# Nanobody design against a Rhabditida 2-hydroxyacid dehydrogenase

A lone histidine sits in the binding site, on a helix that also displays acidic side chains, next to an exposed strand. The target is a D-isomer specific 2-hydroxyacid dehydrogenase catalytic domain protein from Rhabditida, possibly only one domain of it. All structures and binding outcomes here are computed, with no experimental measurement behind them.

Target sequence: MMRIFATSSVHRLFTSSGNYDLTMKIGKVLIADDIEKECVDLLHSNGIEVTVKTRQSKDELKVSLADHDAVIVRSATKITSELIGAGAAGRLKLIGRAGTGVDNIDVEAATANRVLVMNTPR

Starting nanobody: QVQLQESGGGLVQAGGSLRLSCAASGSVFILLIMGWYRQAPGKEREQVAGITYNGSTNYADSVKGRFTISRDNDTVYLQMNSLKPEDTAVYYCAASLTYSPSGNTPIDYWGQGTQVTVSS

A model of the two together, with the target as the first chain:
Amino acid sequence: MMRIFATSSVHRLFTSSGNYDLTMKIGKVLIADDIEKECVDLLHSNGIEVTVKTRQSKDELKVSLADHDAVIVRSATKITSELIGAGAAGRLKLIGRAGTGVDNIDVEAATANRVLVMNTPR
Amino acid sequence: QVQLQESGGGLVQAGGSLRLSCAASGSVFILLIMGWYRQAPGKEREQVAGITYNGSTNYADSVKGRFTISRDNDTVYLQMNSLKPEDTAVYYCAASLTYSPSGNTPIDYWGQGTQVTVSS
């Protein structure tokens, strides 16, 4: 079950009646931490372009976050307010945490930048 | 960073065979696409063969049935059979961190290249 933590922009998308078009489209996903290959298969099978870059420096991560609609992390990648700002100035709309909790993600900064934060409790 | 090292090039007579190898090293755990490109003198670099992390393959029409790409983790191989003088080129190993449904995958890493020369 995914939990939504940063909701201001997404609230309008998910609370819309049948008369609204959803504007959040995820076509490019960055996987920034170690993953199971099945995740890549699932994303690709749904028409999503997947890029895997782990252990990036802060400067590298700024660039890659801006170039993707969503990023998937576990606990090793810290998503600070600076990183969220850089990503949101580009394409970034969604931060997904594979696992419980979101203590490595600045949820307040994500909300301020209209970036959704989700996790997968396990 | 990922570094690609080719081996197995050389001189061979037409009709012969060569096996190219390319080993990737570095901190990246998953190279989603690996493959081989070639560049003959006076020509543009062209894709020869590609293979995904899950084993799916593709080939240029000019090599289908003669060349076989295979992969063991981060090592990729190209078995080249029935070689022709037209196959003479520098062969480059390539790898990508991106797996695109469109098939237009940017190449993130290139090897130094290995010369293959096929004499008539």

Numbering runs sequentially along each chain, without an antibody scheme. Edits are always in the binder, and target residues are labelled as such. Each variant is compared with the parent sequence, the best design up to that point.

At the start, the binder's CDR3 pairs backbone to backbone with the target strand at Val50 and Val52, and touches the histidine, target His44. CDR2 meets the helix around target Asp41, while CDR1 contributes hydrophobic packing.

## 1. Positions 32 and 100

With threonine in place of Leu32 and phenylalanine in place of Ser100, predicted affinity decreases sharply. No reliable pose emerges. In the parent, Leu32 rests on target Val40, Val50 and Val52, and Ser100 hydrogen-bonds to target Glu49. Threonine may cover the valines poorly, and phenylalanine has no hydroxyl for the glutamate.

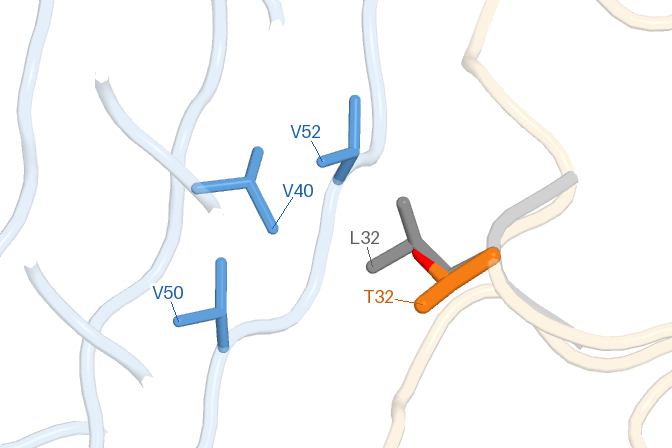
Threonine in place of Leu32, overlaid on the parent's pose near target Val40, Val50 and Val52, with the old side chain gray, the new one orange and target residues blue. Here and below, any dashes link polar atoms that lie close in one sampled model; the text goes by what most predictions agree on, which may be fewer bonds.

## 2. Positions 31, 97, 100 and 105

This variant has phenylalanine in place of Leu31, histidine in place of Leu97, valine in place of Ser100 and asparagine in place of Thr105. It is expected to be a weaker binder. Positions 31 and 105 make no lasting contact before or after. His97 keeps leucine's contacts with target Val52 and Lys53 and adds a hydrogen bond to the Val52 backbone. Val100 touches target Glu49 but loses the hydrogen bond, a possible cost.

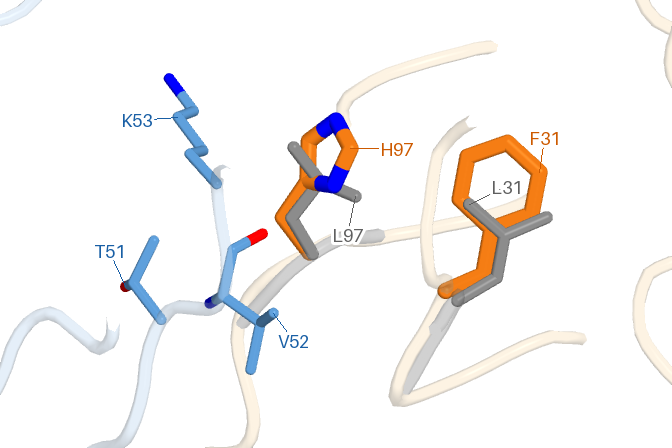
Histidine in place of Leu97 and phenylalanine in place of Leu31, with target Thr51, Val52 and Lys53.

## 3. Positions 27, 29, 97 and 100

Aspartate in place of Ser27, leucine in place of Phe29, lysine in place of Leu97 and glycine in place of Ser100 bring a large decrease in predicted affinity. The complex cannot be modelled with confidence. In the parent, Ser27 has no stable contact, Phe29 lies against target Asp34 and Leu97 against target Lys53. Lys97 could repel that lysine, and glycine removes the hydroxyl that bonds to target Glu49.

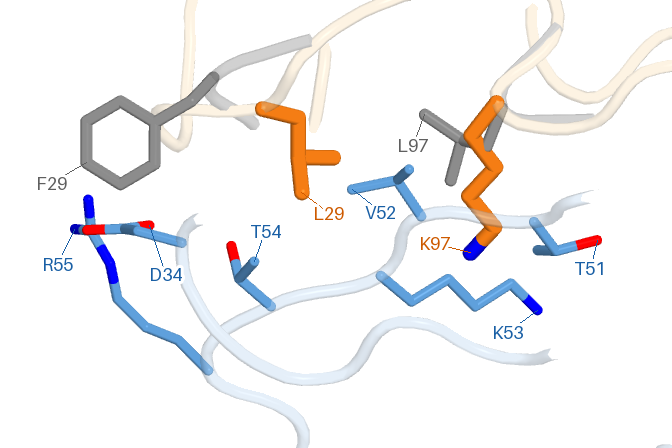
Leucine in place of Phe29 and lysine in place of Leu97, superimposed on the parent's pose near target Asp34, Val52 and Lys53.

## 4. Positions 29, 33, 54 and 99

With tyrosine in place of Phe29, valine in place of Ile33, arginine in place of Asn54 and leucine in place of Tyr99, predicted affinity increases greatly. In CDR2, Asn54's hydrogen bond to target Asp41 gives way to Arg54 salt bridges with target Glu38 and Asp41, a good charge match for this helix. The ring at position 29 moves from target Asp34 to Lys53 and Thr54.

Leu99 preserves the packing on target His44 and the backbone bond to Val50, while position 33 stays out of contact. Some packing by binder Leu32, Tyr53 and Pro101 is lost. The salt bridges plausibly drive the gain, but no edit is tested alone. This variant becomes the parent sequence.

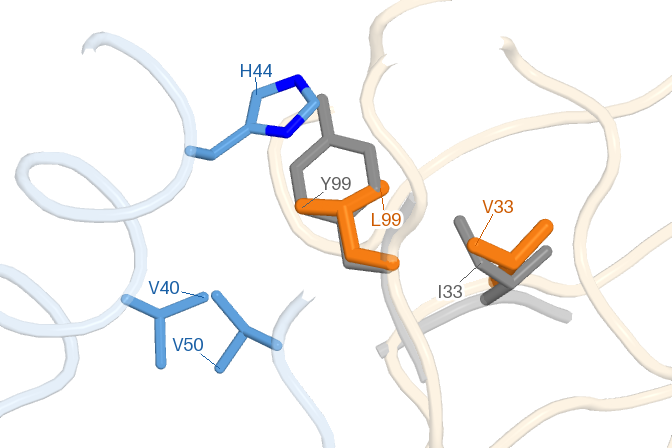
Leucine in place of Tyr99 and valine in place of Ile33, with target Val40, His44 and Val50.

## 5. Positions 97 and 100

Tyrosine in place of Leu97 and threonine in place of Ser100 give what is expected to be a weaker binder. Tyr97 still pairs with the backbone of target Val52 but no longer rests on Lys53. Thr100 touches target Glu49 without hydrogen-bonding to it, despite its hydroxyl. These losses seem to outweigh new packing between binder Arg54 and target Lys37.

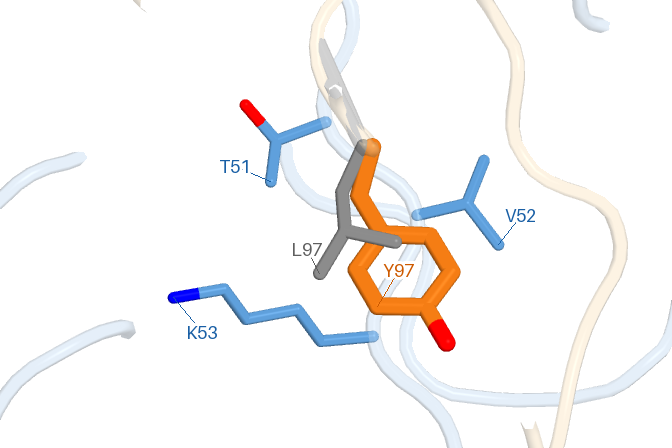
Tyrosine in place of Leu97, beside target Thr51, Val52 and Lys53.

## 6. Positions 53 and 99

With arginine in place of Tyr53 and isoleucine in place of Leu99, predicted affinity decreases. Ile99 makes the same contacts as leucine. Tyr53 packs against target Lys37 and Val40 and hydrogen-bonds to Asp41 and the Lys37 backbone, whereas Arg53 only brings a positive charge near that lysine, the likelier problem. Binder Arg54 also loses target Glu38, and binder Leu32 loses target Val52.

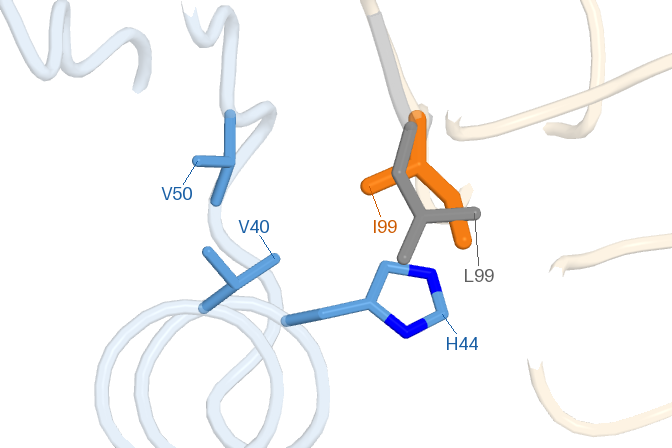
Isoleucine in place of Leu99, near target Val40, His44 and Val50.

## 7. Positions 29 and 53

The variant with arginine in place of Tyr29 and valine in place of Tyr53 is expected to bind more weakly. Arg29 lies along target Lys53 despite their like charges, hydrogen-bonds to the backbone of target Thr54 and Arg55, and forms a salt bridge with Glu60. Val53, however, only grazes target Lys37, and binder Arg54 loses its bridge to Glu38. Damage at the helix may mask any benefit from Arg29.

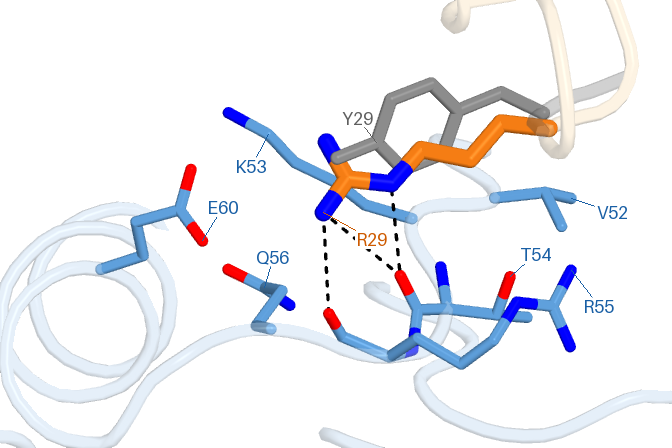
Arginine in place of Tyr29, with target Lys53, Thr54, Arg55 and Glu60.

## 8. Positions 53 and 100

Given leucine in place of Tyr53 and histidine in place of Ser100, predicted affinity decreases steeply. His100 retains both the packing and the hydrogen bond with target Glu49. Leu53 has no persistent contact, suggesting that hydrophobicity cannot replace tyrosine's reach and hydroxyl.

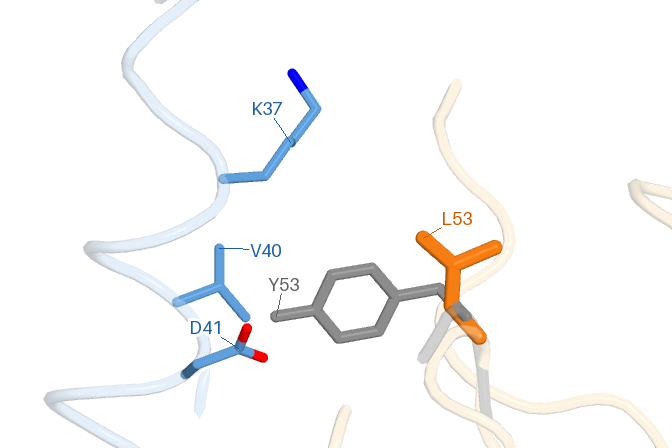
Leucine in place of Tyr53, near target Lys37, Val40 and Asp41.

## 9. Positions 97 and 101

Lysine in place of Leu97 with leucine in place of Pro101 is expected to make a much weaker binder. Its placement on the target is uncertain. In the parent, Pro101 fits against target Gly47, Ile48 and Glu49, and its ring may hold CDR3 in shape. Lys97 again risks repelling target Lys53.

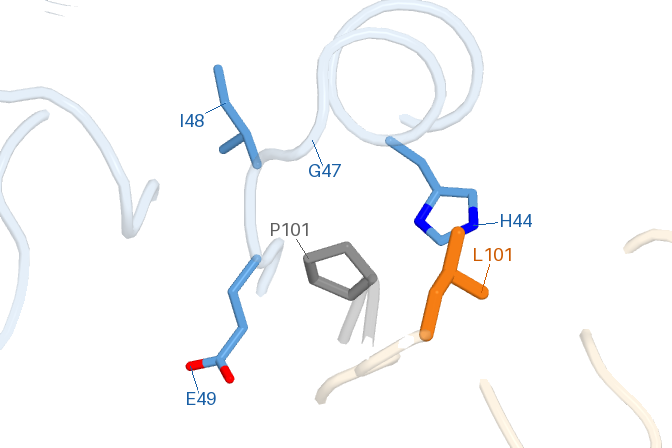
Leucine in place of Pro101, laid over the parent's pose near target Gly47, Ile48 and Glu49.

## 10. Positions 53 and 101

With arginine in place of Tyr53 and lysine in place of Pro101, predicted affinity decreases greatly. Arg53 presses against the like-charged target Lys37 and makes none of tyrosine's hydrogen bonds, and binder Arg54 again loses target Glu38. Of proline's partners, Lys101 keeps only target Gly47. Both loops probably contribute to the drop.

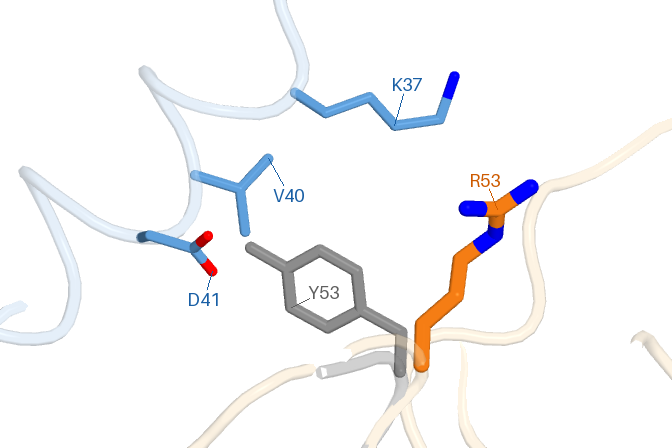
Arginine in place of Tyr53, with target Lys37, Val40 and Asp41.

## 11. Positions 99 and 100

Arginine in place of Leu99 and arginine in place of Ser100 lower predicted affinity. Arg99 keeps leucine's contacts with target His44 and Val50. Arg100 swaps serine's hydrogen bond for a salt bridge with target Glu49 and adds a backbone hydrogen bond to His44. These favorable-looking contacts do not explain the decrease.

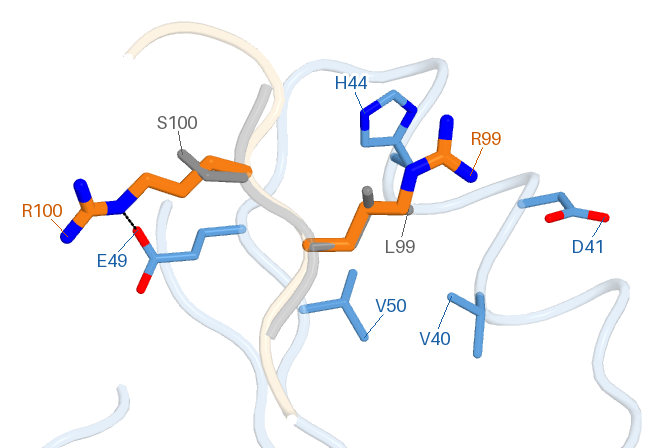
Arginines in place of Leu99 and Ser100, near target His44, Glu49 and Val50.

## 12. Positions 29, 32, 54 and 97

Here the edits are isoleucine in place of Tyr29, arginine in place of Leu32, methionine in place of Arg54 and phenylalanine in place of Leu97. A far weaker binder is expected, and no dependable pose is found. Arg32 would put a charge against target Val40 and Val52, and Met54 cannot form salt bridges with target Glu38 and Asp41. The other edits alter both residues that rest on target Lys53.

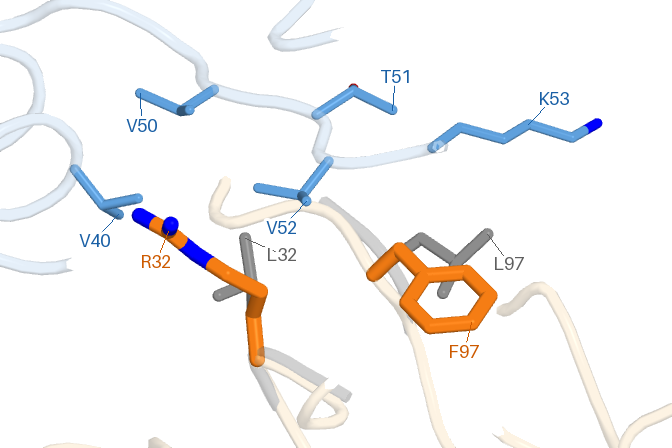
Arginine in place of Leu32 and phenylalanine in place of Leu97, overlaid on the parent's pose near target Val40, Val52 and Lys53.

## 13. Positions 100 and 101

With threonine in place of Ser100 and isoleucine in place of Pro101, predicted affinity decreases substantially. Thr100 gains a backbone hydrogen bond to target His44 but lacks serine's bond to Glu49. Ile101 touches target His44 and Gly47, giving up Ile48 and Glu49. The branched pair may fit this loop less well than serine and proline.

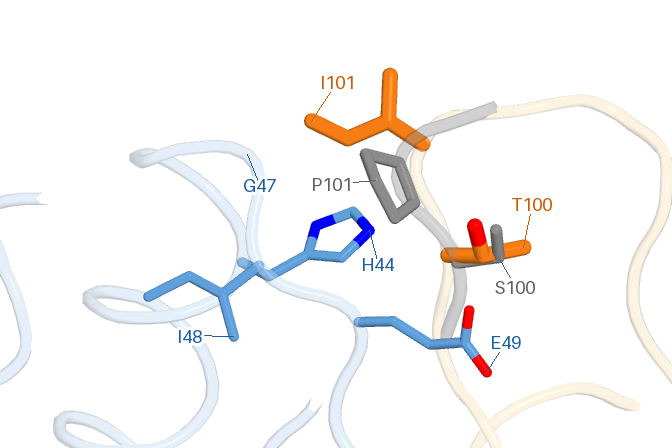
Threonine in place of Ser100 and isoleucine in place of Pro101, with target His44, Gly47, Ile48 and Glu49.

## 14. Positions 29 and 99

The variant with arginine in place of Tyr29 and isoleucine in place of Leu99 is expected to be a stronger binder. Where tyrosine only packs, Arg29 again reaches the backbone of target Thr54 and Arg55 and the carboxylate of Glu60, apparently offsetting its closeness to Lys53. Ile99 keeps leucine's contacts, and binder Ile30 loses target Val52.

The new polar contacts point to Arg29, though neither edit is isolated. Both appear earlier alongside a replacement of binder Tyr53, which likely explains those decreases. This variant becomes the parent sequence.

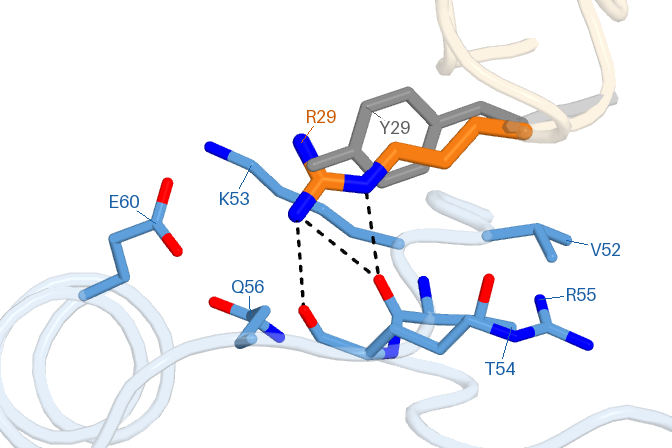
Arginine in place of Tyr29, among target Lys53, Thr54, Arg55 and Glu60.

## 15. Positions 29, 30, 32 and 101

With glutamine in place of Arg29, aspartate in place of Ile30, isoleucine in place of Leu32 and leucine in place of Pro101, predicted affinity decreases sharply. The model settles on no trustworthy pose. Glutamine cannot form the salt bridge to target Glu60, and aspartate removes a hydrophobic partner for target Lys37. Packing on the target's valines and around Gly47 may also suffer.

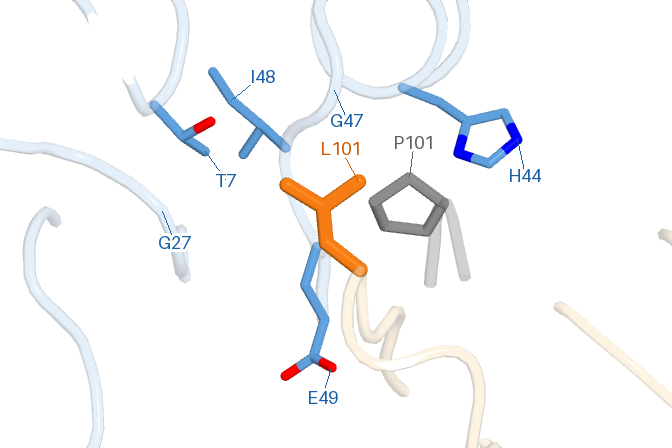
Leucine in place of Pro101, superimposed on the parent's pose near target His44, Gly47, Ile48 and Glu49.

## The final design

Variant 14 is the best overall, with a confidently modelled interface and much higher predicted affinity than the start. It carries arginine in place of Phe29, valine in place of Ile33, arginine in place of Asn54 and isoleucine in place of Tyr99.

Final sequence: QVQLQESGGGLVQAGGSLRLSCAASGSVRILLVMGWYRQAPGKEREQVAGITYRGSTNYADSVKGRFTISRDNDTVYLQMNSLKPEDTAVYYCAASLTISPSGNTPIDYWGQGTQVTVSS

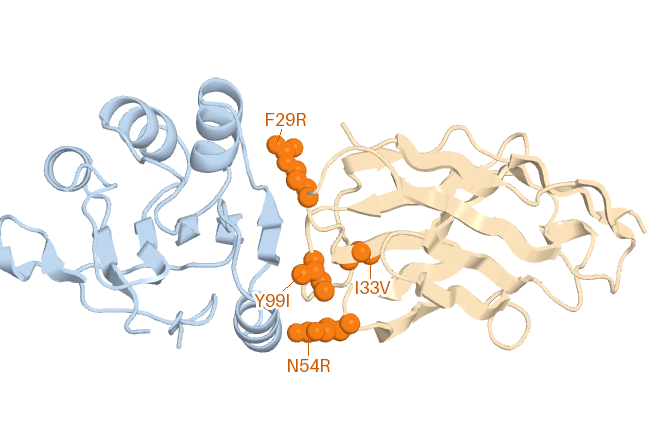
The final complex, with the target pale blue, the binder pale orange and side chains that differ from the start as orange spheres.

## What this target wants

The predictions favor a CDR3 that pairs with the target strand through binder positions 97 and 99, with leucine at 97 against target Lys53 and an aliphatic side chain at 99 against His44. Binder Thr98 and Ser100 supply hydroxyls for target Thr51 and Glu49, and Pro101 fits the adjoining loop. At the helix, they favor binder Tyr53 for packing and hydrogen bonding, with hydrophobic Ile30 and Leu32 covering target Lys37 and the valines.

Positive charge is favored where it reaches particular acids: binder Arg54 at target Glu38 and Asp41, and binder Arg29 at Glu60. The predictions disfavor it at binder positions 53 and 97, beside target lysines, and in the arginine pair at 99 and 100. Every variant that replaces binder Leu32, Tyr53, Leu97, Ser100 or Pro101 is predicted to bind more weakly, although these edits always come with others, so their individual costs remain inferred.